A binder to this site on the nitrite reductase/ring-hydroxylating ferredoxin subunit from Actinomycetota faces a surface rich in arginine and proline, much of it in loops. The chemical problem is to accommodate flexible, positively charged side chains while packing against small nonpolar patches and exposed backbone. The starting point is a 92-residue helical minibinder. All structures and effects on binding are computed, not measured.

Target sequence: MRVLDSDTDGRVTACREDELGDGERLLLKVGRRRIGLFRVDGRFFALHGVCPHAGGALCEGPLTGTTRTADDFFGFEYEREGRVLRCAWHGWEFDVESGQSLADPGLRARSYPVRIDDGAVVIDLRPPRRTTT

Starting binder sequence: QKPIKILSYEEKKKMTIDEFIKKIAKGDKAEFPDPDIAEATYWSNIVSKYEKLKSKKEKRKLIRMLARLYRKSKNPDFREILANAIGDARAQ

## Candidate 1

Trp43→Tyr/Ser48→Thr comes out ahead of the starting design in the prediction. Both positions lie in binder helix 3. Trp43 packs against target Arg108, Ala109 and Arg110, whereas the smaller tyrosine rests on Arg110 alone. Thr48 still touches target Gly106, without the serine's hydrogen bond to its backbone. Binder Ser44 now bonds to that backbone and Asn84 to target Arg110, while Glu39 loses its salt bridge to Arg110. The helix may sit more favorably, but neither substitution can be credited alone. Both are carried forward.

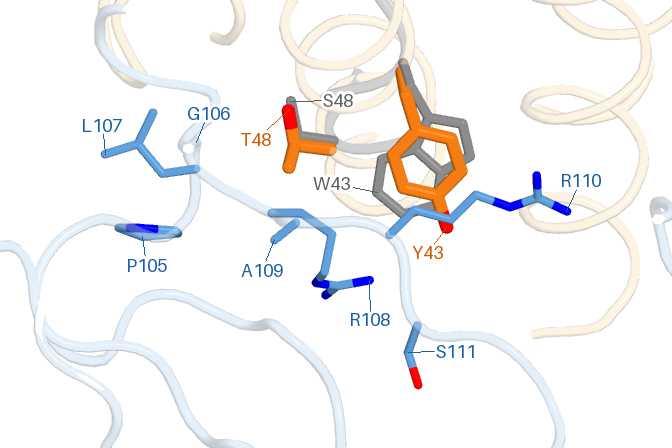
Trp43→Tyr/Ser48→Thr beside target Gly106 and Arg108 to Arg110, with old side chains gray, new ones orange and target residues blue. Dashes in these pictures mark polar contacts in a single prediction; the discussion ignores those that don't recur across predictions.

## Candidate 2

Thr41→Ile/Ala83→Tyr is a better predicted binder than the best design so far. In helix 3, isoleucine only grazes target Pro52, as threonine does. In helix 5, tyrosine packs against target Pro127, which alanine scarcely reaches. Aromatic rings pair well with proline, so this contact plausibly contributes, although it is not tested separately. Both substitutions are kept.

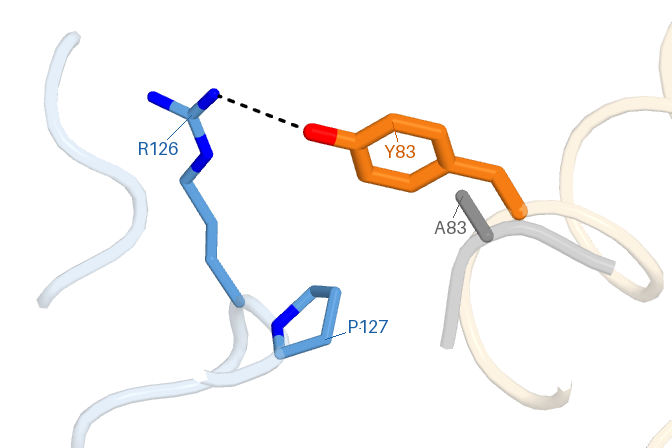
Ala83→Tyr beside target Arg126 and Pro127.

## Candidate 3

With Ile37→Leu/Glu51→Val, both in helix 3, the design falls far behind in the prediction. Leucine keeps the isoleucine's contact with target Val50 but loses Gly55. Valine cannot replace the glutamate's salt bridge to target Arg108, and binder Asp34 also loses its bridge to target Arg34. Lost charge pairing and altered packing could each outweigh the contacts gained elsewhere.

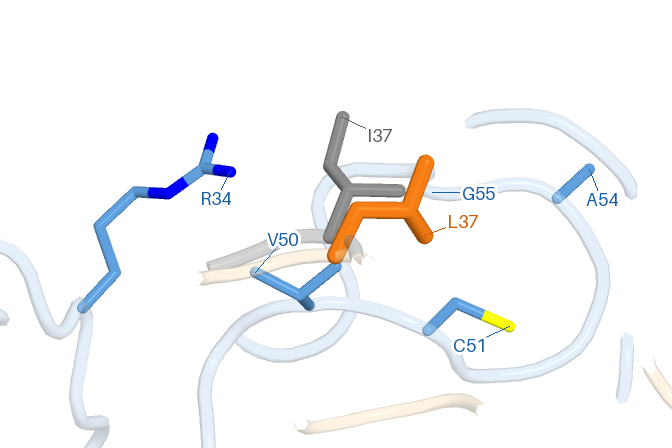
Ile37→Leu near target Val50 and Gly55.

## Candidate 4

Val47→Tyr/Gly87→Ile gives a much poorer predicted binder, with no reliable placement on the target. Val47 in helix 3 lightly touches target Arg108, and Gly87 in helix 5 lies just against target Pro127 and Pro128. Both replacements add bulk, so crowding at either position is a possible cause.

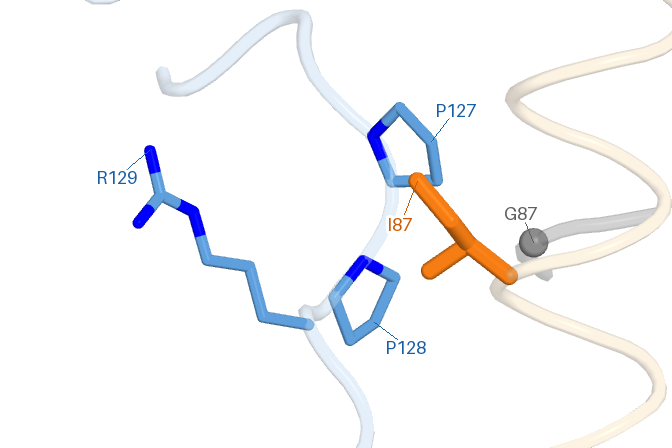
Gly87→Ile, overlaid on the earlier pose, beside target Pro127 and Pro128.

## Candidate 5

Glu39→Ala comes out far behind in the prediction. This helix 3 glutamate forms salt bridges with target Arg32 and Arg33, while alanine makes no lasting contact. The binder shifts, and its Glu80 loses a bridge to Arg32 as well. This single substitution suggests that the carboxylate helps anchor the binder on the arginine pair.

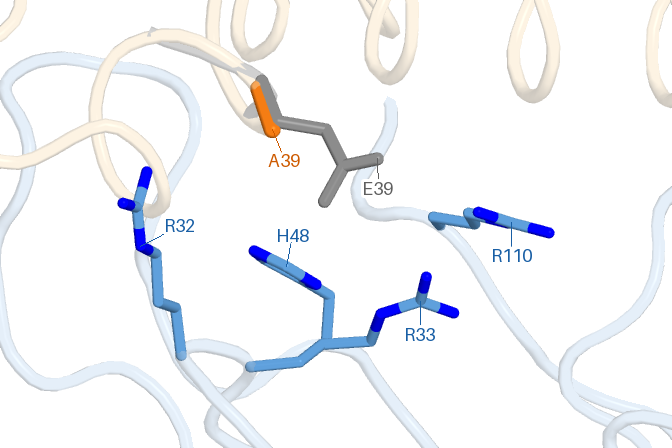
Glu39→Ala near target Arg32, Arg33, His48 and Arg110.

## Candidate 6

The prediction is essentially unchanged by Tyr9→His/Asn84→Leu. In helix 1, histidine packs on target Pro105 as tyrosine does, so either ring appears to serve. In helix 5, leucine exchanges the asparagine's contact with target Arg110 for one with Pro127, perhaps an even trade. Neither substitution is retained.

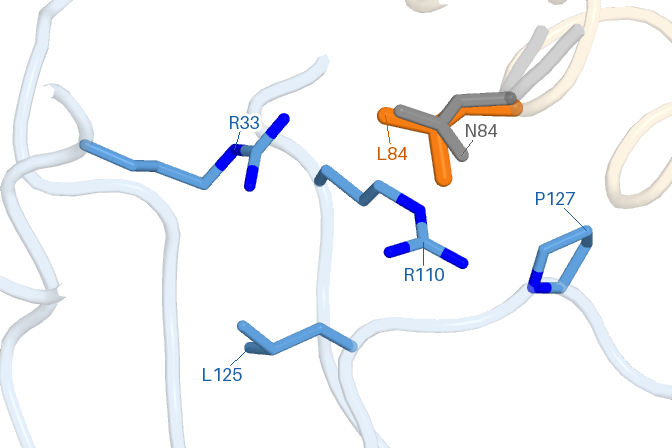
Asn84→Leu near target Arg110 and Pro127.

## Candidate 7

Glu39→Ile/Lys52→Gln, both in helix 3, is a poorer predicted binder. Isoleucine packs against target His48 but gives up the salt bridges to Arg32 and Arg33. Glutamine loses the lysine's marginal contact with target Pro105. Given the alanine result, the missing charge at position 39 is the likelier cause, and nonpolar packing seems an incomplete replacement.

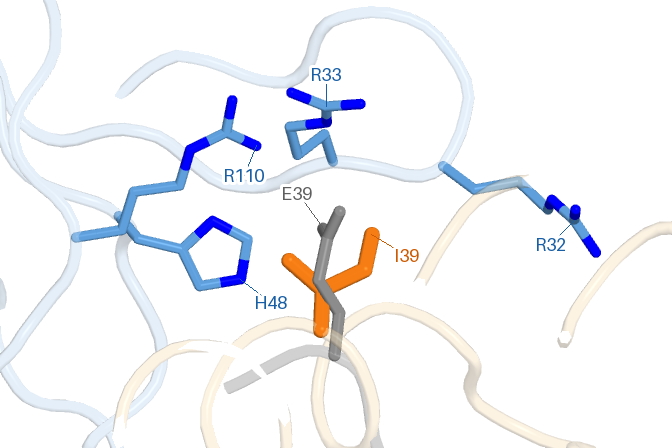
Glu39→Ile near target Arg32, Arg33 and His48.

## Candidate 8

Leu7→Ile/Glu39→Arg leaves the design far behind in the prediction, and no dependable complex emerges. Leu7, in the binder's N-terminal loop, only brushes target Gly106. Arginine at position 39 would put a positive charge where glutamate pairs with target Arg32 and Arg33. Repulsion is a reasonable inference, though a contribution from Ile7 cannot be excluded.

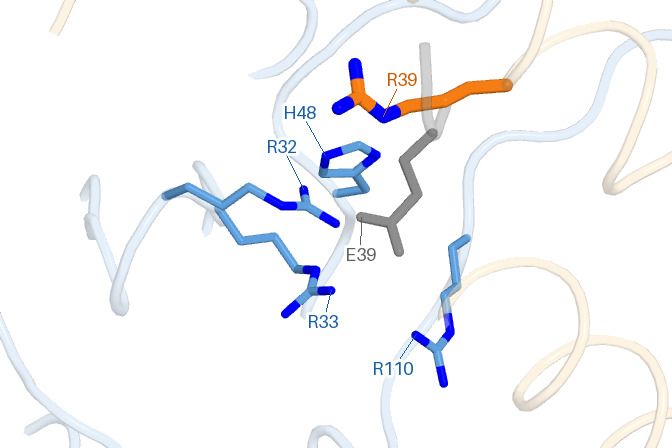
Glu39→Arg, overlaid on the earlier pose, near target Arg32 and Arg33.

## Candidate 9

Tyr83→Phe comes out level with the best design so far in the prediction. Both rings pack against target Pro127 from helix 5, suggesting that the hydroxyl adds little. Tyrosine stays.

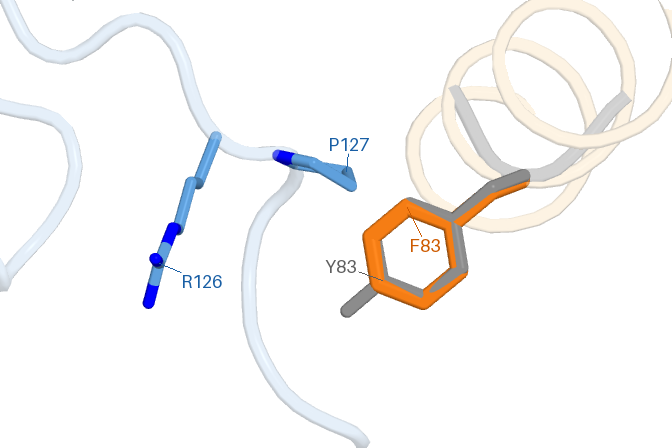
Tyr83→Phe beside target Arg126 and Pro127.

## Candidate 10

A much poorer predicted binder results from Glu51→Arg/Glu80→Gln. The two glutamates form salt bridges, from helix 3 to target Arg108 and from helix 5 to target Arg32 and Arg33. The variant adopts a different pose, in which Arg51 has no consistent partner and Gln80 packs on target Trp92. Reversing one charge and removing another probably undermines the original fit, but their shares are unresolved.

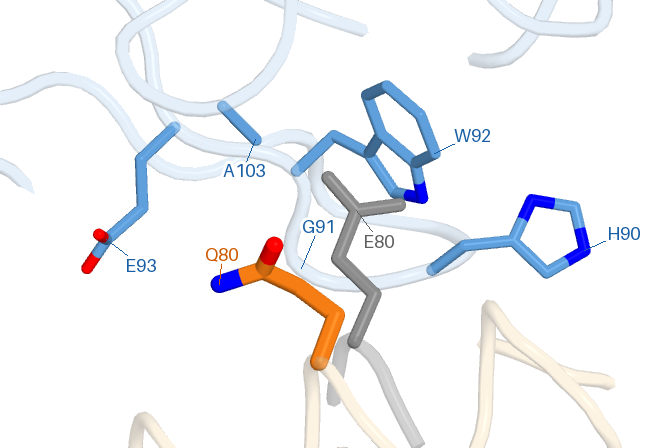
Glu80→Gln near target Trp92, with the earlier binder overlaid on the new pose.

## Candidate 11

Tyr43→Gln/Thr48→Ser comes out far behind in the prediction and cannot be placed with confidence. It removes the helix 3 ring that packs on target Arg110 and trims the side chain against target Gly106. Since the starting design docks with Ser48, suspicion falls mainly on Gln43, which offers the arginine no aromatic face.

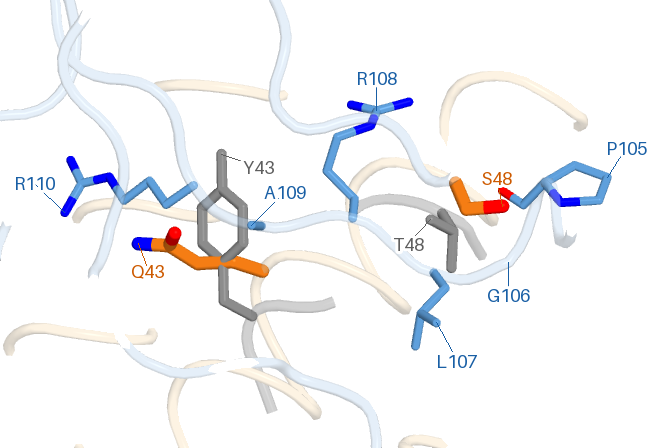
Tyr43→Gln/Thr48→Ser, overlaid on the earlier pose, beside target Gly106 and Arg110.

## Candidate 12

Lys52→Phe/Arg90→Gln makes little difference to the prediction. Phenylalanine in helix 3 packs against target Pro105 and Gly106, where lysine has only a faint contact with the proline. Glutamine in helix 5 gives up the arginine's contact with target Arg130. The effects may be small or may cancel, and the pair is set aside.

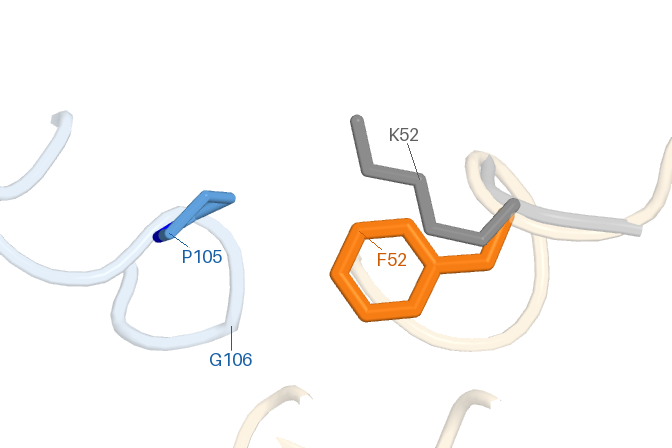
Lys52→Phe beside target Pro105 and Gly106.

## Candidate 13

Asp34→Ile/Glu80→Tyr is a far poorer predicted binder, for which no trustworthy pose is found. Binder Asp34, in a loop, forms a salt bridge with target Arg34, and Glu80 in helix 5 pairs with target Arg32 and Arg33. Both replacements are neutral and bulkier. Lost charge pairing is a likely explanation, though it cannot be assigned to one position.

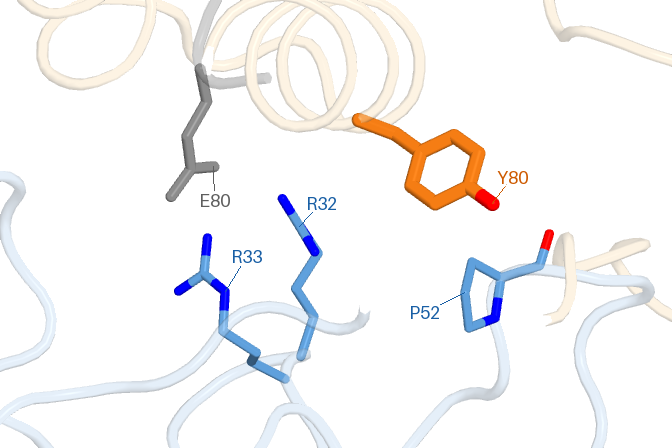
Glu80→Tyr, overlaid on the earlier pose, near target Arg32 and Arg33.

## Candidate 14

Ile6→His comes out ahead in the prediction. In the N-terminal loop, histidine preserves the isoleucine's packing on target His53 and Leu107 and adds a hydrogen bond to target Asp104. Binder Tyr9 gains a backbone hydrogen bond with Asp104 too, while Asp36 loses some packing on target Arg34. The imidazole probably suits this mixed surface because it can both pack and donate a hydrogen bond. His6 joins the best design so far.

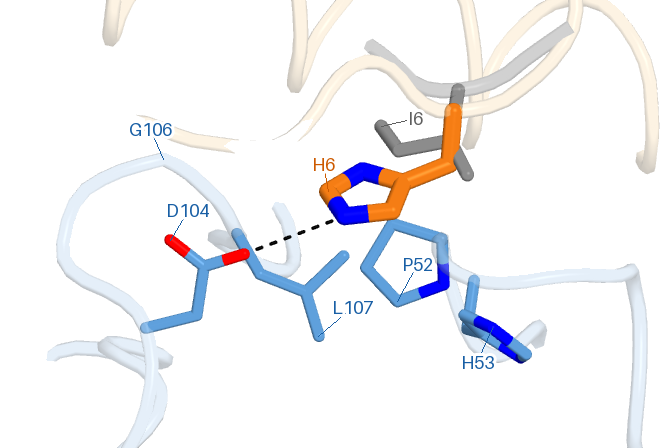
Ile6→His among target His53, Asp104 and Leu107.

## Candidate 15

With Lys29→Val/Asn84→Ile, predicted binding is about the same. Position 29, in helix 2, makes no persistent target contact with either side chain. Isoleucine in helix 5 packs on target Arg110 as asparagine does, suggesting, like the leucine variant, that the amide is dispensable. The pair is not adopted.

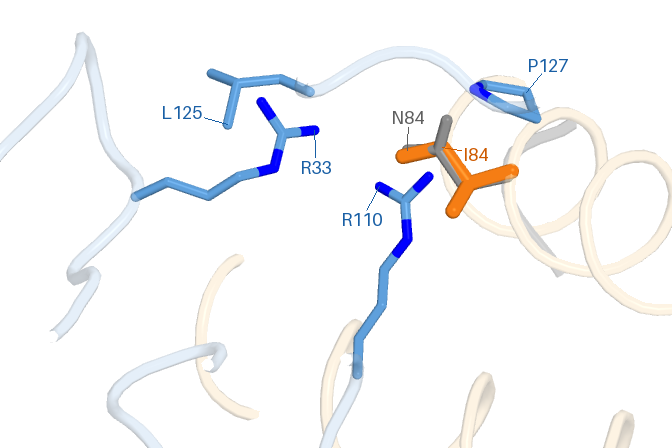
Asn84→Ile near target Arg110 and Pro127.

## Candidate 16

Ile37→Val is neither a better nor a poorer predicted binder. Valine keeps the helix 3 contacts with both target Val50 and Gly55, unlike leucine in candidate 3. A β-branched side chain may fit this patch well, although leucine is never tested alone. Isoleucine remains.

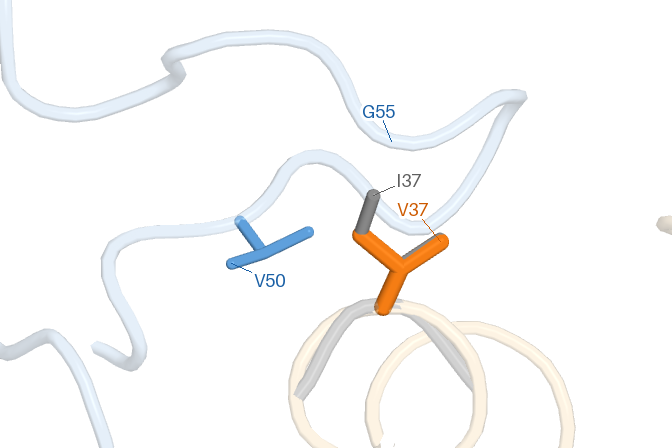
Ile37→Val beside target Val50 and Gly55.

## Candidate 17

Lys49→Tyr leaves the prediction about where it stands. Neither side chain at this helix 3 position engages the target consistently, which probably explains the indifference. Lysine is retained.

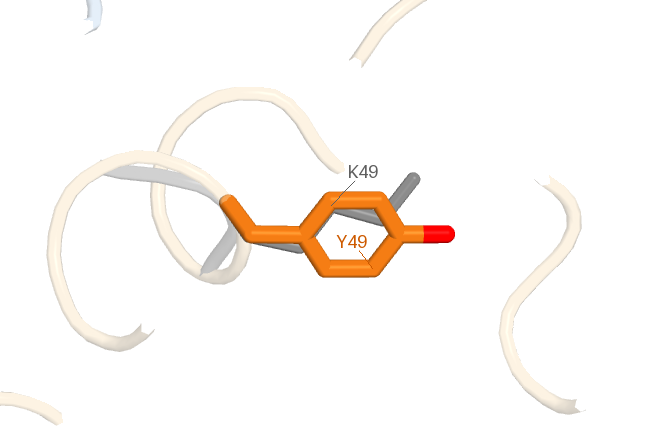
Lys49→Tyr, with no target residue close enough to be drawn.

## Final design and site preferences

The best design overall is candidate 14, which carries Ile6→His/Thr41→Ile/Trp43→Tyr/Ser48→Thr/Ala83→Tyr. It is a far better predicted binder than the starting design, and its interface is modelled with confidence.

Final binder sequence: QKPIKHLSYEEKKKMTIDEFIKKIAKGDKAEFPDPDIAEAIYYSNIVTKYEKLKSKKEKRKLIRMLARLYRKSKNPDFREILYNAIGDARAQ

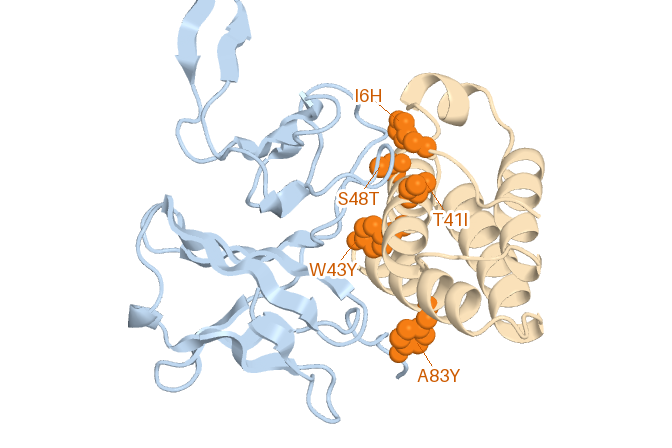
The final complex, with the target pale blue, the binder pale orange and side chains that differ from the start as orange spheres.

The predictions favor, above all, acidic side chains facing the target's arginines. Binder Glu39 and Glu80 pair with target Arg32 and Arg33, Asp34 with Arg34, Asp36 with Arg32 and Arg34, Glu51 with Arg108, and Asp88 with Arg110. The evidence is direct for Glu39, comes from paired substitutions for Asp34, Glu51 and Glu80, and rests on modelled contacts alone for Asp36 and Asp88.

Around these charges, the predictions favor rings that fit their partners: tyrosine at binder position 43 against target Arg110, tyrosine or phenylalanine at 83 against Pro127, and histidine at 6, where it packs and also bonds to Asp104. Isoleucine or valine suits binder position 37 over target Val50 and Gly55. In the final model, binder Ile41 packs on target Pro52, while Ser44 and Thr48 hydrogen-bond to the backbone of target Arg108 and Gly106, respectively. Binder positions 9, 29, 49, 52, 84 and 90 appear more permissive.

The changes to avoid, according to the predictions, are neutralizing or reversing the acidic positions, giving up the ring at binder position 43, and enlarging positions 47 and 87 together.